Substitutions in an antibody Fv against a sigma factor-like helix-turn-helix DNA-binding protein

The target was the sigma factor-like helix-turn-helix DNA-binding protein from Limosilactobacillus.

Target sequence: MDSKQQIKQAVQVSKLYYLDGATQAEIGKKLNLSRPTISRLLQFAREKNIVKISINDPLSNIEDLQHQLKKVSTKGCHY

Starting Fv, numbered sequentially along each chain: VH: QVQLQQSGAEVKKPGESLKISCKGSGYTATYSIDGWVRQMPGKGLEWMGIISDYSGTIRYSPSFQGQVTISADKSISTAYMQWSSLKASDTAMYYCARKEVILVGDIITITPDAFDIWGQGTMVTVSS VL: DIQMTQSPSTLSASVGDRVTITCRASQSIGDALAWYQQKPGKAPKLLIYQASTLQSGVPSRFSGSESGTEFTLTISSLQPDDFATYYCQQSESLPLTFGQGTKLEIK

The predicted pose of the binder on its target:
């Protein structure tokens, strides 16, 4: 599996796992992938910062919140 | 600092309907996955189901499939559990729990990979 | 369904003791295991996720480990505040399942 395809699969698997709430078993069945492959792709997603785990770090949380606030309101608030 | 506030305790008779709620407050994520857990008096925890407000997908435990309806209204950060006809065996404490997910472009940020935010519980008593 | 078998069902220990609680999965779940603490009249509280990662704000005397399908929660030096019931939960496959719980009693 080349690097571009691995990134694409890691994004797909991560969206199913973290956004849809699918279990690894469900993802494996849906995508016809083995459980070791799903686990490896989830780990790959974390290693490549496709998925970030926020550990109640005030500086990190502030940066994430600032990005979210820009997404929600920035253009609407500037008249 | 997200908090989950559940609706108040309920005393019902067999055959009555009921809808309980779990409302999030505080500065929150883009999406969430909400779960429901039953605890019968003096017993352990039982997973009932989860709902994603990203996809709308609902996953029920087989033990509760067809027995309850899980739903959510993302616009008010609220999840619901609903019975069309309560039984005495539905007497239990019901907890909601939430996983928060922040999505910025294609980058997913999570707190833990487990339910870390819990409501205070809703006691439901069903008796004649 | 994946069965999670906890042992012991009840554990009595003194302040300062090292305490271990075991949870065994009926099949492989990787690291998809969480530990929860529940005190009487309160909601469960997440202690550990991914088998061994300590949740923020949880005292460092709590730790988790895994070996195959066996998972262990350890409290290195028991405190009075640790009186509670402890549950494991697997999230590898549906249905999500809890262990039956371990009640920790402190003298």
């Amino acid at each position: 599996m080349d690097s571009k395809q691995q990134i694409k699969q890691a994004v797909q698997v991560s969206k199913l796992y973290y956004l849809d709430g699918a279990t690894q078993a469900e993802i494996g069945k849906k995508l016809n992938l083995s459980r070791p492959t799903i686990s490896r792709l989830l780990q790959f997603a974390r290693e490549k910062n496709i998925v970030k785990i926020s550990i109640n770090d005030p500086l990190s949380n502030i940066e994430d919140l600032q990005h979210q606030l820009k997404k929600v309101s920035t253009k609407g608030c500037h008249y | 600092q997200v908090q989950l506030q559940q609706s108040g305790a309920e005393v019902k008779k067999p055959g009555e309907s009921l809808k309980i709620s779990c409302k999030g407050s505080g500065y929150t994520a883009t999406y969430s996955i909400d779960g429901w857990v039953r605890q019968m008096p003096g017993k352990g925890l039982e997973w009932m189901g989860i709902i994603s407000d990203y996809s709308g997908t609902i996953r029920y435990s087989p033990s509760f499939q067809g027995q309850v309806t899980i739903s959510a209204d993302k616009s008010i950060s609220t999840a619901y559990m609903q019975w069309s006809s309560l039984k005495a065996s539905d007497t239990a404490m019901y907890y909601c729990a939430r996983k928060e997910v922040i999505l910025v472009g294609d980058i997913i940020t999570i707190t833990p990979d487990a339910f870390d935010i819990w409501g205070q519980g809703t006691m439901v008593t069903v008796s004649s | 369904d994946i069965q999670m078998t906890q042992s012991p069902s009840t554990l009595s220990a003194s302040v300062g003791d090292r305490v271990t609680i075991t949870c065994r999965a009926s099949q492989s779940i990787g690291d998809a295991l969480a530990w929860y603490q529940q005190k009487p009249g309160k909601a469960p509280k997440l202690l550990i996720y991914q088998a061994s990662t300590l949740q923020s704000g949880v005292p460092s005397r709590f730790s988790g480990s895994e070996s195959g399908t066996e998972f262990t929660l350890t409290i290195s030096s028991l405190q009075p505040d640790d009186f509670a019931t402890y549950y494991c939960q697997q999230s590898e496959s549906l249905p999500l399942t809890f262990g039956q719980g371990t009640k920790l009693e402190i003298k």

All structures and effects were computed, not measured by experiment.

The first trial made heavy-chain S52N in CDR-H2, where serine hydrogen-bonded to the backbone of target L19 and lay against D20. The predicted effect was strongly negative. The variant could not be placed reliably on the target, leaving its contacts unknown. Asparagine was probably too long for a site that suited a small hydroxyl.

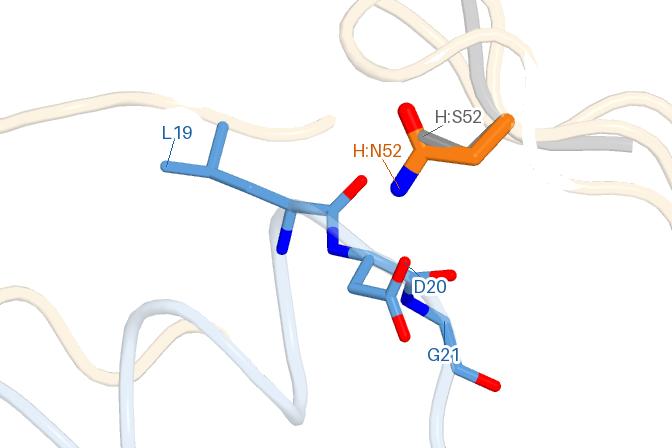
Heavy-chain S52N overlaid on the parent pose, with the old side chain gray, the new one orange, and target L19, D20 and G21 blue. Each close-up shows one of several predicted models, with close polar atoms joined by dashes; only those that persist from model to model count as bonds in the text.

Heavy-chain L103D replaced a CDR-H3 leucine that rested on target L19. It was computed to be highly unfavorable, and no dependable binding geometry emerged. A carboxylate facing leucine would likely lose hydration without gaining a polar partner.

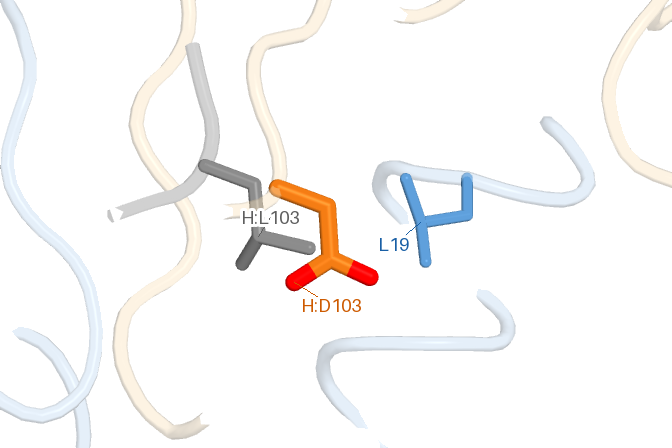
Heavy-chain L103D beside target L19.

In CDR-L1, light-chain A32N changed an alanine with no persistent target contact. The substitution was expected to help and entered the parent sequence. Asparagine formed a hydrogen bond to target Q24, suggesting that its amide reached a polar partner unavailable to a methyl group.

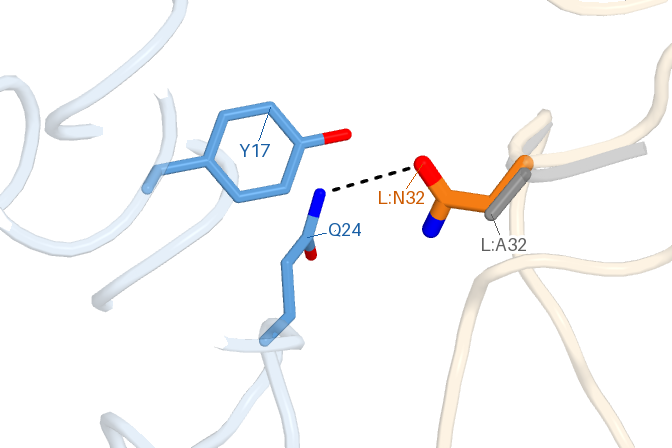
Light-chain A32N with target Y17 and Q24.

Light-chain L96Y enlarged a CDR-L3 residue that grazed target T23. The predicted effect was negative, and leucine was retained. Tyrosine only brushed target G21. Heavy-chain D113 gained contact with target Y18, but light-chain E92 lost its backbone hydrogen bond with target A25, and light-chain L94 and heavy-chain T109 lost contact with target E26 and K52, respectively. The bulky ring may have displaced its neighbors.

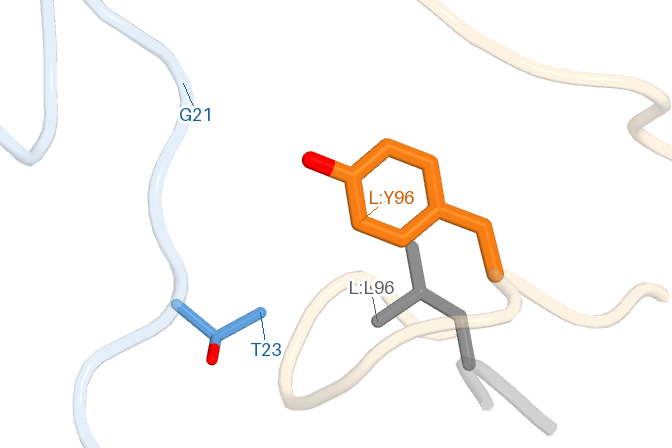
Light-chain L96Y with target G21 and T23.

Light-chain E92D shortened a CDR-L3 glutamate that shared a backbone hydrogen bond with target A25 and lay against R35 in a salt bridge. The computed effect was neutral, so glutamate stayed. Aspartate preserved these interactions, suggesting that either acid could serve the arginine. Heavy-chain T109 again lost contact with target K52, apparently at little cost.

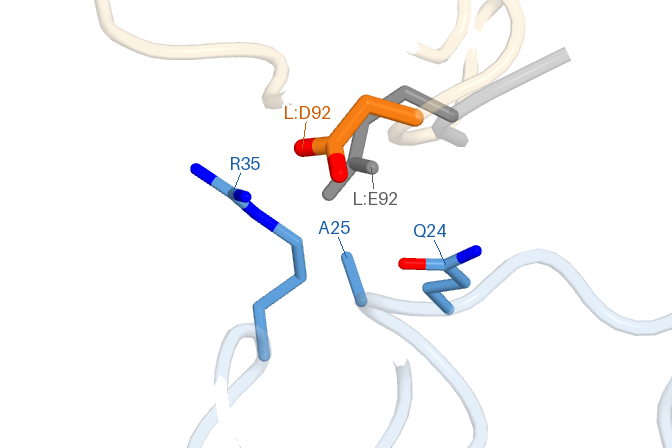
Light-chain E92D with target Q24, A25 and R35.

Heavy-chain P112A replaced a CDR-H3 proline that had no stable contact with the target. This was computed to be highly favorable and joined light-chain A32N in the parent sequence. Alanine made no stable contact either, but heavy-chain V101 now packed against target Y18. Removing the proline's backbone constraint may have let the loop settle better, although the contacts alone did not explain so large an effect.

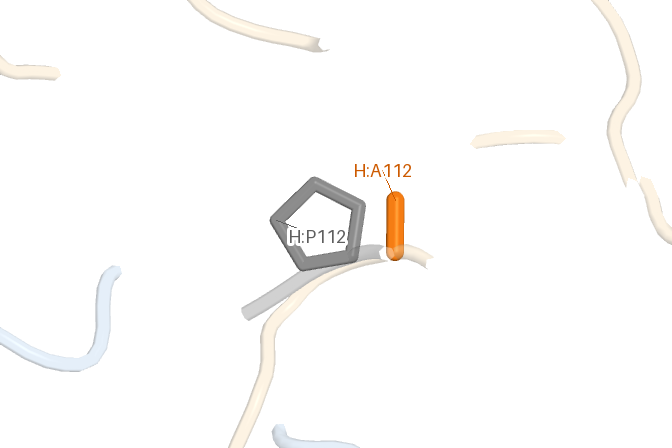
Heavy-chain P112A, with no target residue near enough to draw.

The next trial made heavy-chain T30H at a CDR-H1 position lacking sustained target contact. It was expected to make little difference and was not adopted. Histidine also failed to engage the target, which probably explained the tolerance.

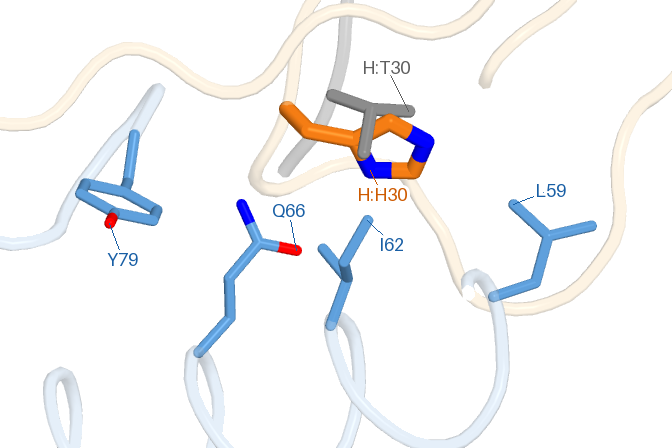
Heavy-chain T30H with target L59, I62, Q66 and Y79.

Light-chain G30Q added a side chain where CDR-L1 skimmed target R35. The predicted effect was negligible, leaving the parent sequence unchanged. Glutamine hydrogen-bonded to target Q24 and leaned on R35, while heavy-chain V104 reached target L69. The cost of ordering and dehydrating a flexible polar side chain may have offset these additions.

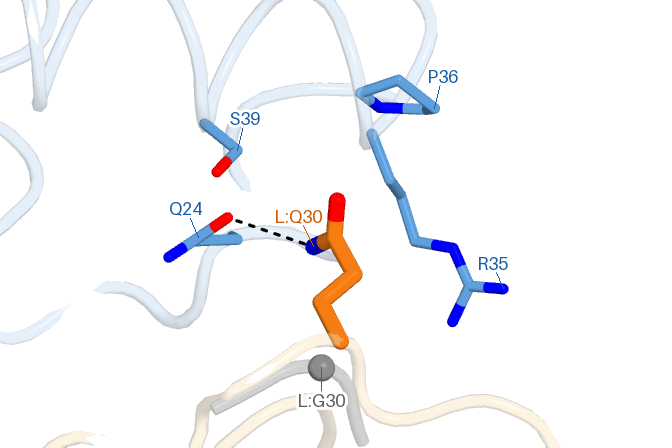
Light-chain G30Q with target Q24, R35, P36 and S39.

Heavy-chain Y54V removed a CDR-H2 aromatic ring that lay against target L19. The substitution was expected to hurt and was discarded. Valine still touched target L19, but heavy-chain Y31 no longer did. The larger tyrosine may therefore have supported the cluster of side chains around that leucine.

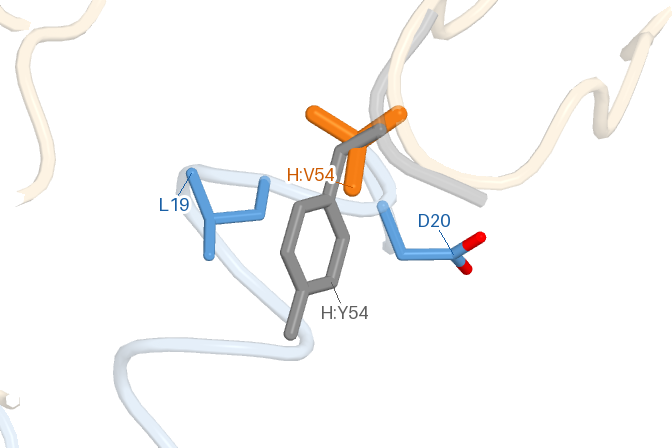
Heavy-chain Y54V with target L19 and D20.

In CDR-L3, light-chain S93G removed a side chain in marginal contact with target T23 and A25. It was computed to be neither favorable nor unfavorable, and serine was kept. Glycine approached the same residues just as lightly, implying that the hydroxyl contributed little.

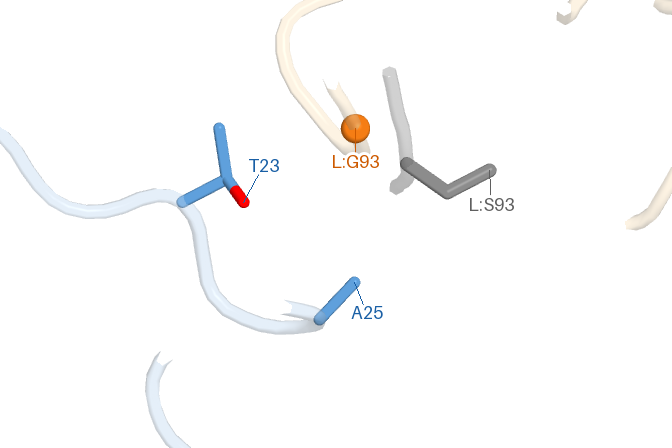
Light-chain S93G with target T23 and A25.

Light-chain G30T altered the CDR-L1 glycine bordering target R35. The prediction was essentially unchanged, and glycine remained. Threonine made no lasting target contact. Together with the glutamine trial, this suggested a permissive position at the interface edge.

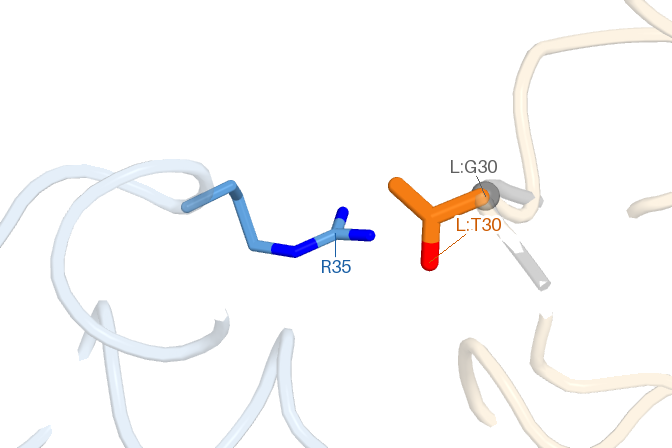
Light-chain G30T near target R35.

Heavy-chain Y27R replaced a CDR-H1 tyrosine that, in the current parent sequence, packed against and hydrogen-bonded to target Q66. The computed effect was neutral, and the substitution was dropped. Arginine contacted target L59 instead, so the original interaction appeared replaceable.

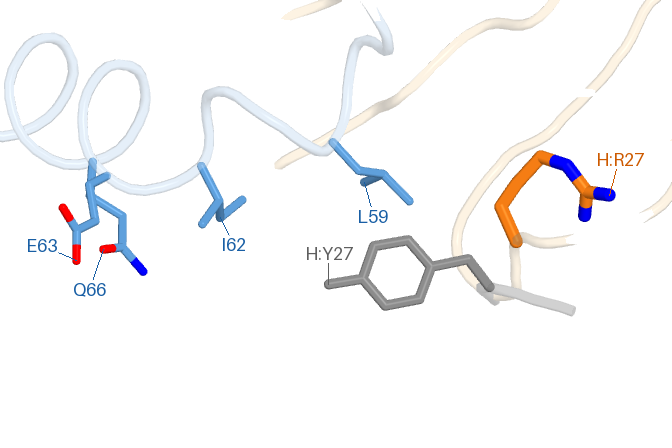
Heavy-chain Y27R with target L59, I62, E63 and Q66.

Heavy-chain T111N changed a CDR-H3 threonine that lightly touched target I53, S54 and N56. It was expected neither to help nor to hurt, and threonine stayed. Asparagine rested on target P58, probably exchanging one minor contribution for another.

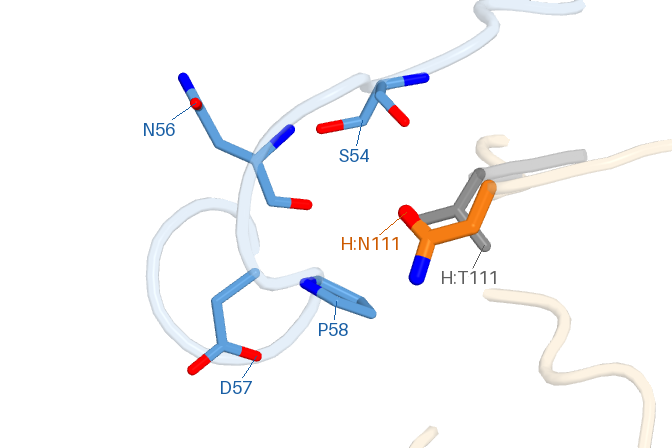
Heavy-chain T111N with target S54, N56, D57 and P58.

In CDR-H2, heavy-chain I58T replaced an isoleucine without consistent target contact. No appreciable effect was predicted, and the parent sequence stood. Threonine likewise stayed clear, presumably because this side chain pointed away from the target while its neighbors engaged it.

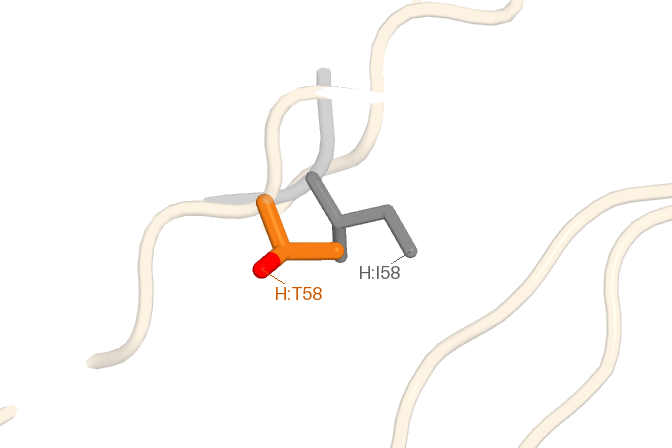
Heavy-chain I58T, with no target residue within drawing range.

Light-chain S56L replaced a CDR-L2 serine that hydrogen-bonded to the backbone of target I55. The substitution was computed to be about neutral and was not carried forward. Leucine packed against target I55, and light-chain S28 gained a hydrogen bond to target R35. These contacts may have compensated for the lost bond.

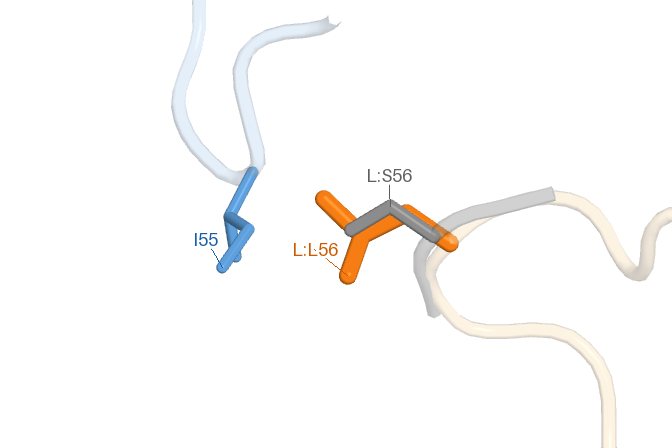
Light-chain S56L beside target I55.

The best design combined light-chain A32N with heavy-chain P112A. It was computed to be far more favorable than the starting Fv, and its interface was modelled with confidence.

Final Fv: VH: QVQLQQSGAEVKKPGESLKISCKGSGYTATYSIDGWVRQMPGKGLEWMGIISDYSGTIRYSPSFQGQVTISADKSISTAYMQWSSLKASDTAMYYCARKEVILVGDIITITADAFDIWGQGTMVTVSS VL: DIQMTQSPSTLSASVGDRVTITCRASQSIGDNLAWYQQKPGKAPKLLIYQASTLQSGVPSRFSGSESGTEFTLTISSLQPDDFATYYCQQSESLPLTFGQGTKLEIK

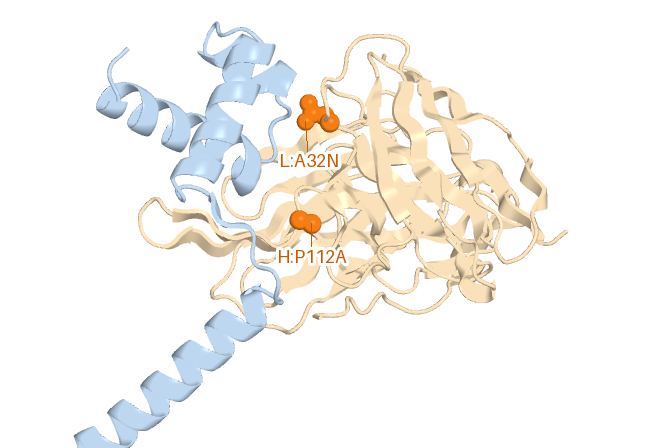
The final complex, with the target pale blue, the binder pale orange, and light-chain N32 and heavy-chain A112 as orange spheres.

Overall, the predictions favored a hydrophobic enclosure for target L19, built from heavy-chain Y31, I33, Y54, V101 and L103, with the small hydroxyl of heavy-chain S52 bonding to its backbone. Beside it, target D20 was met by the hydroxyls of heavy-chain S55 and T57 and the positive charge of R59, which also paired with target E26. Heavy-chain I108 and I110 covered target Y18 and made backbone hydrogen bonds along target I50, K52 and S54, while heavy-chain D106 and D113 engaged target K15 and Y17. Of these heavy-chain positions, only 52, 54 and 103 were tested.

The predictions also favored an amide at light-chain 32 for target Q24 and alanine over proline at heavy-chain 112, and accepted either acid at light-chain 92 opposite target R35. They argued against a larger side chain at heavy-chain 52, an acid at heavy-chain 103, loss of the ring at heavy-chain 54, and a bulky aromatic at light-chain 96.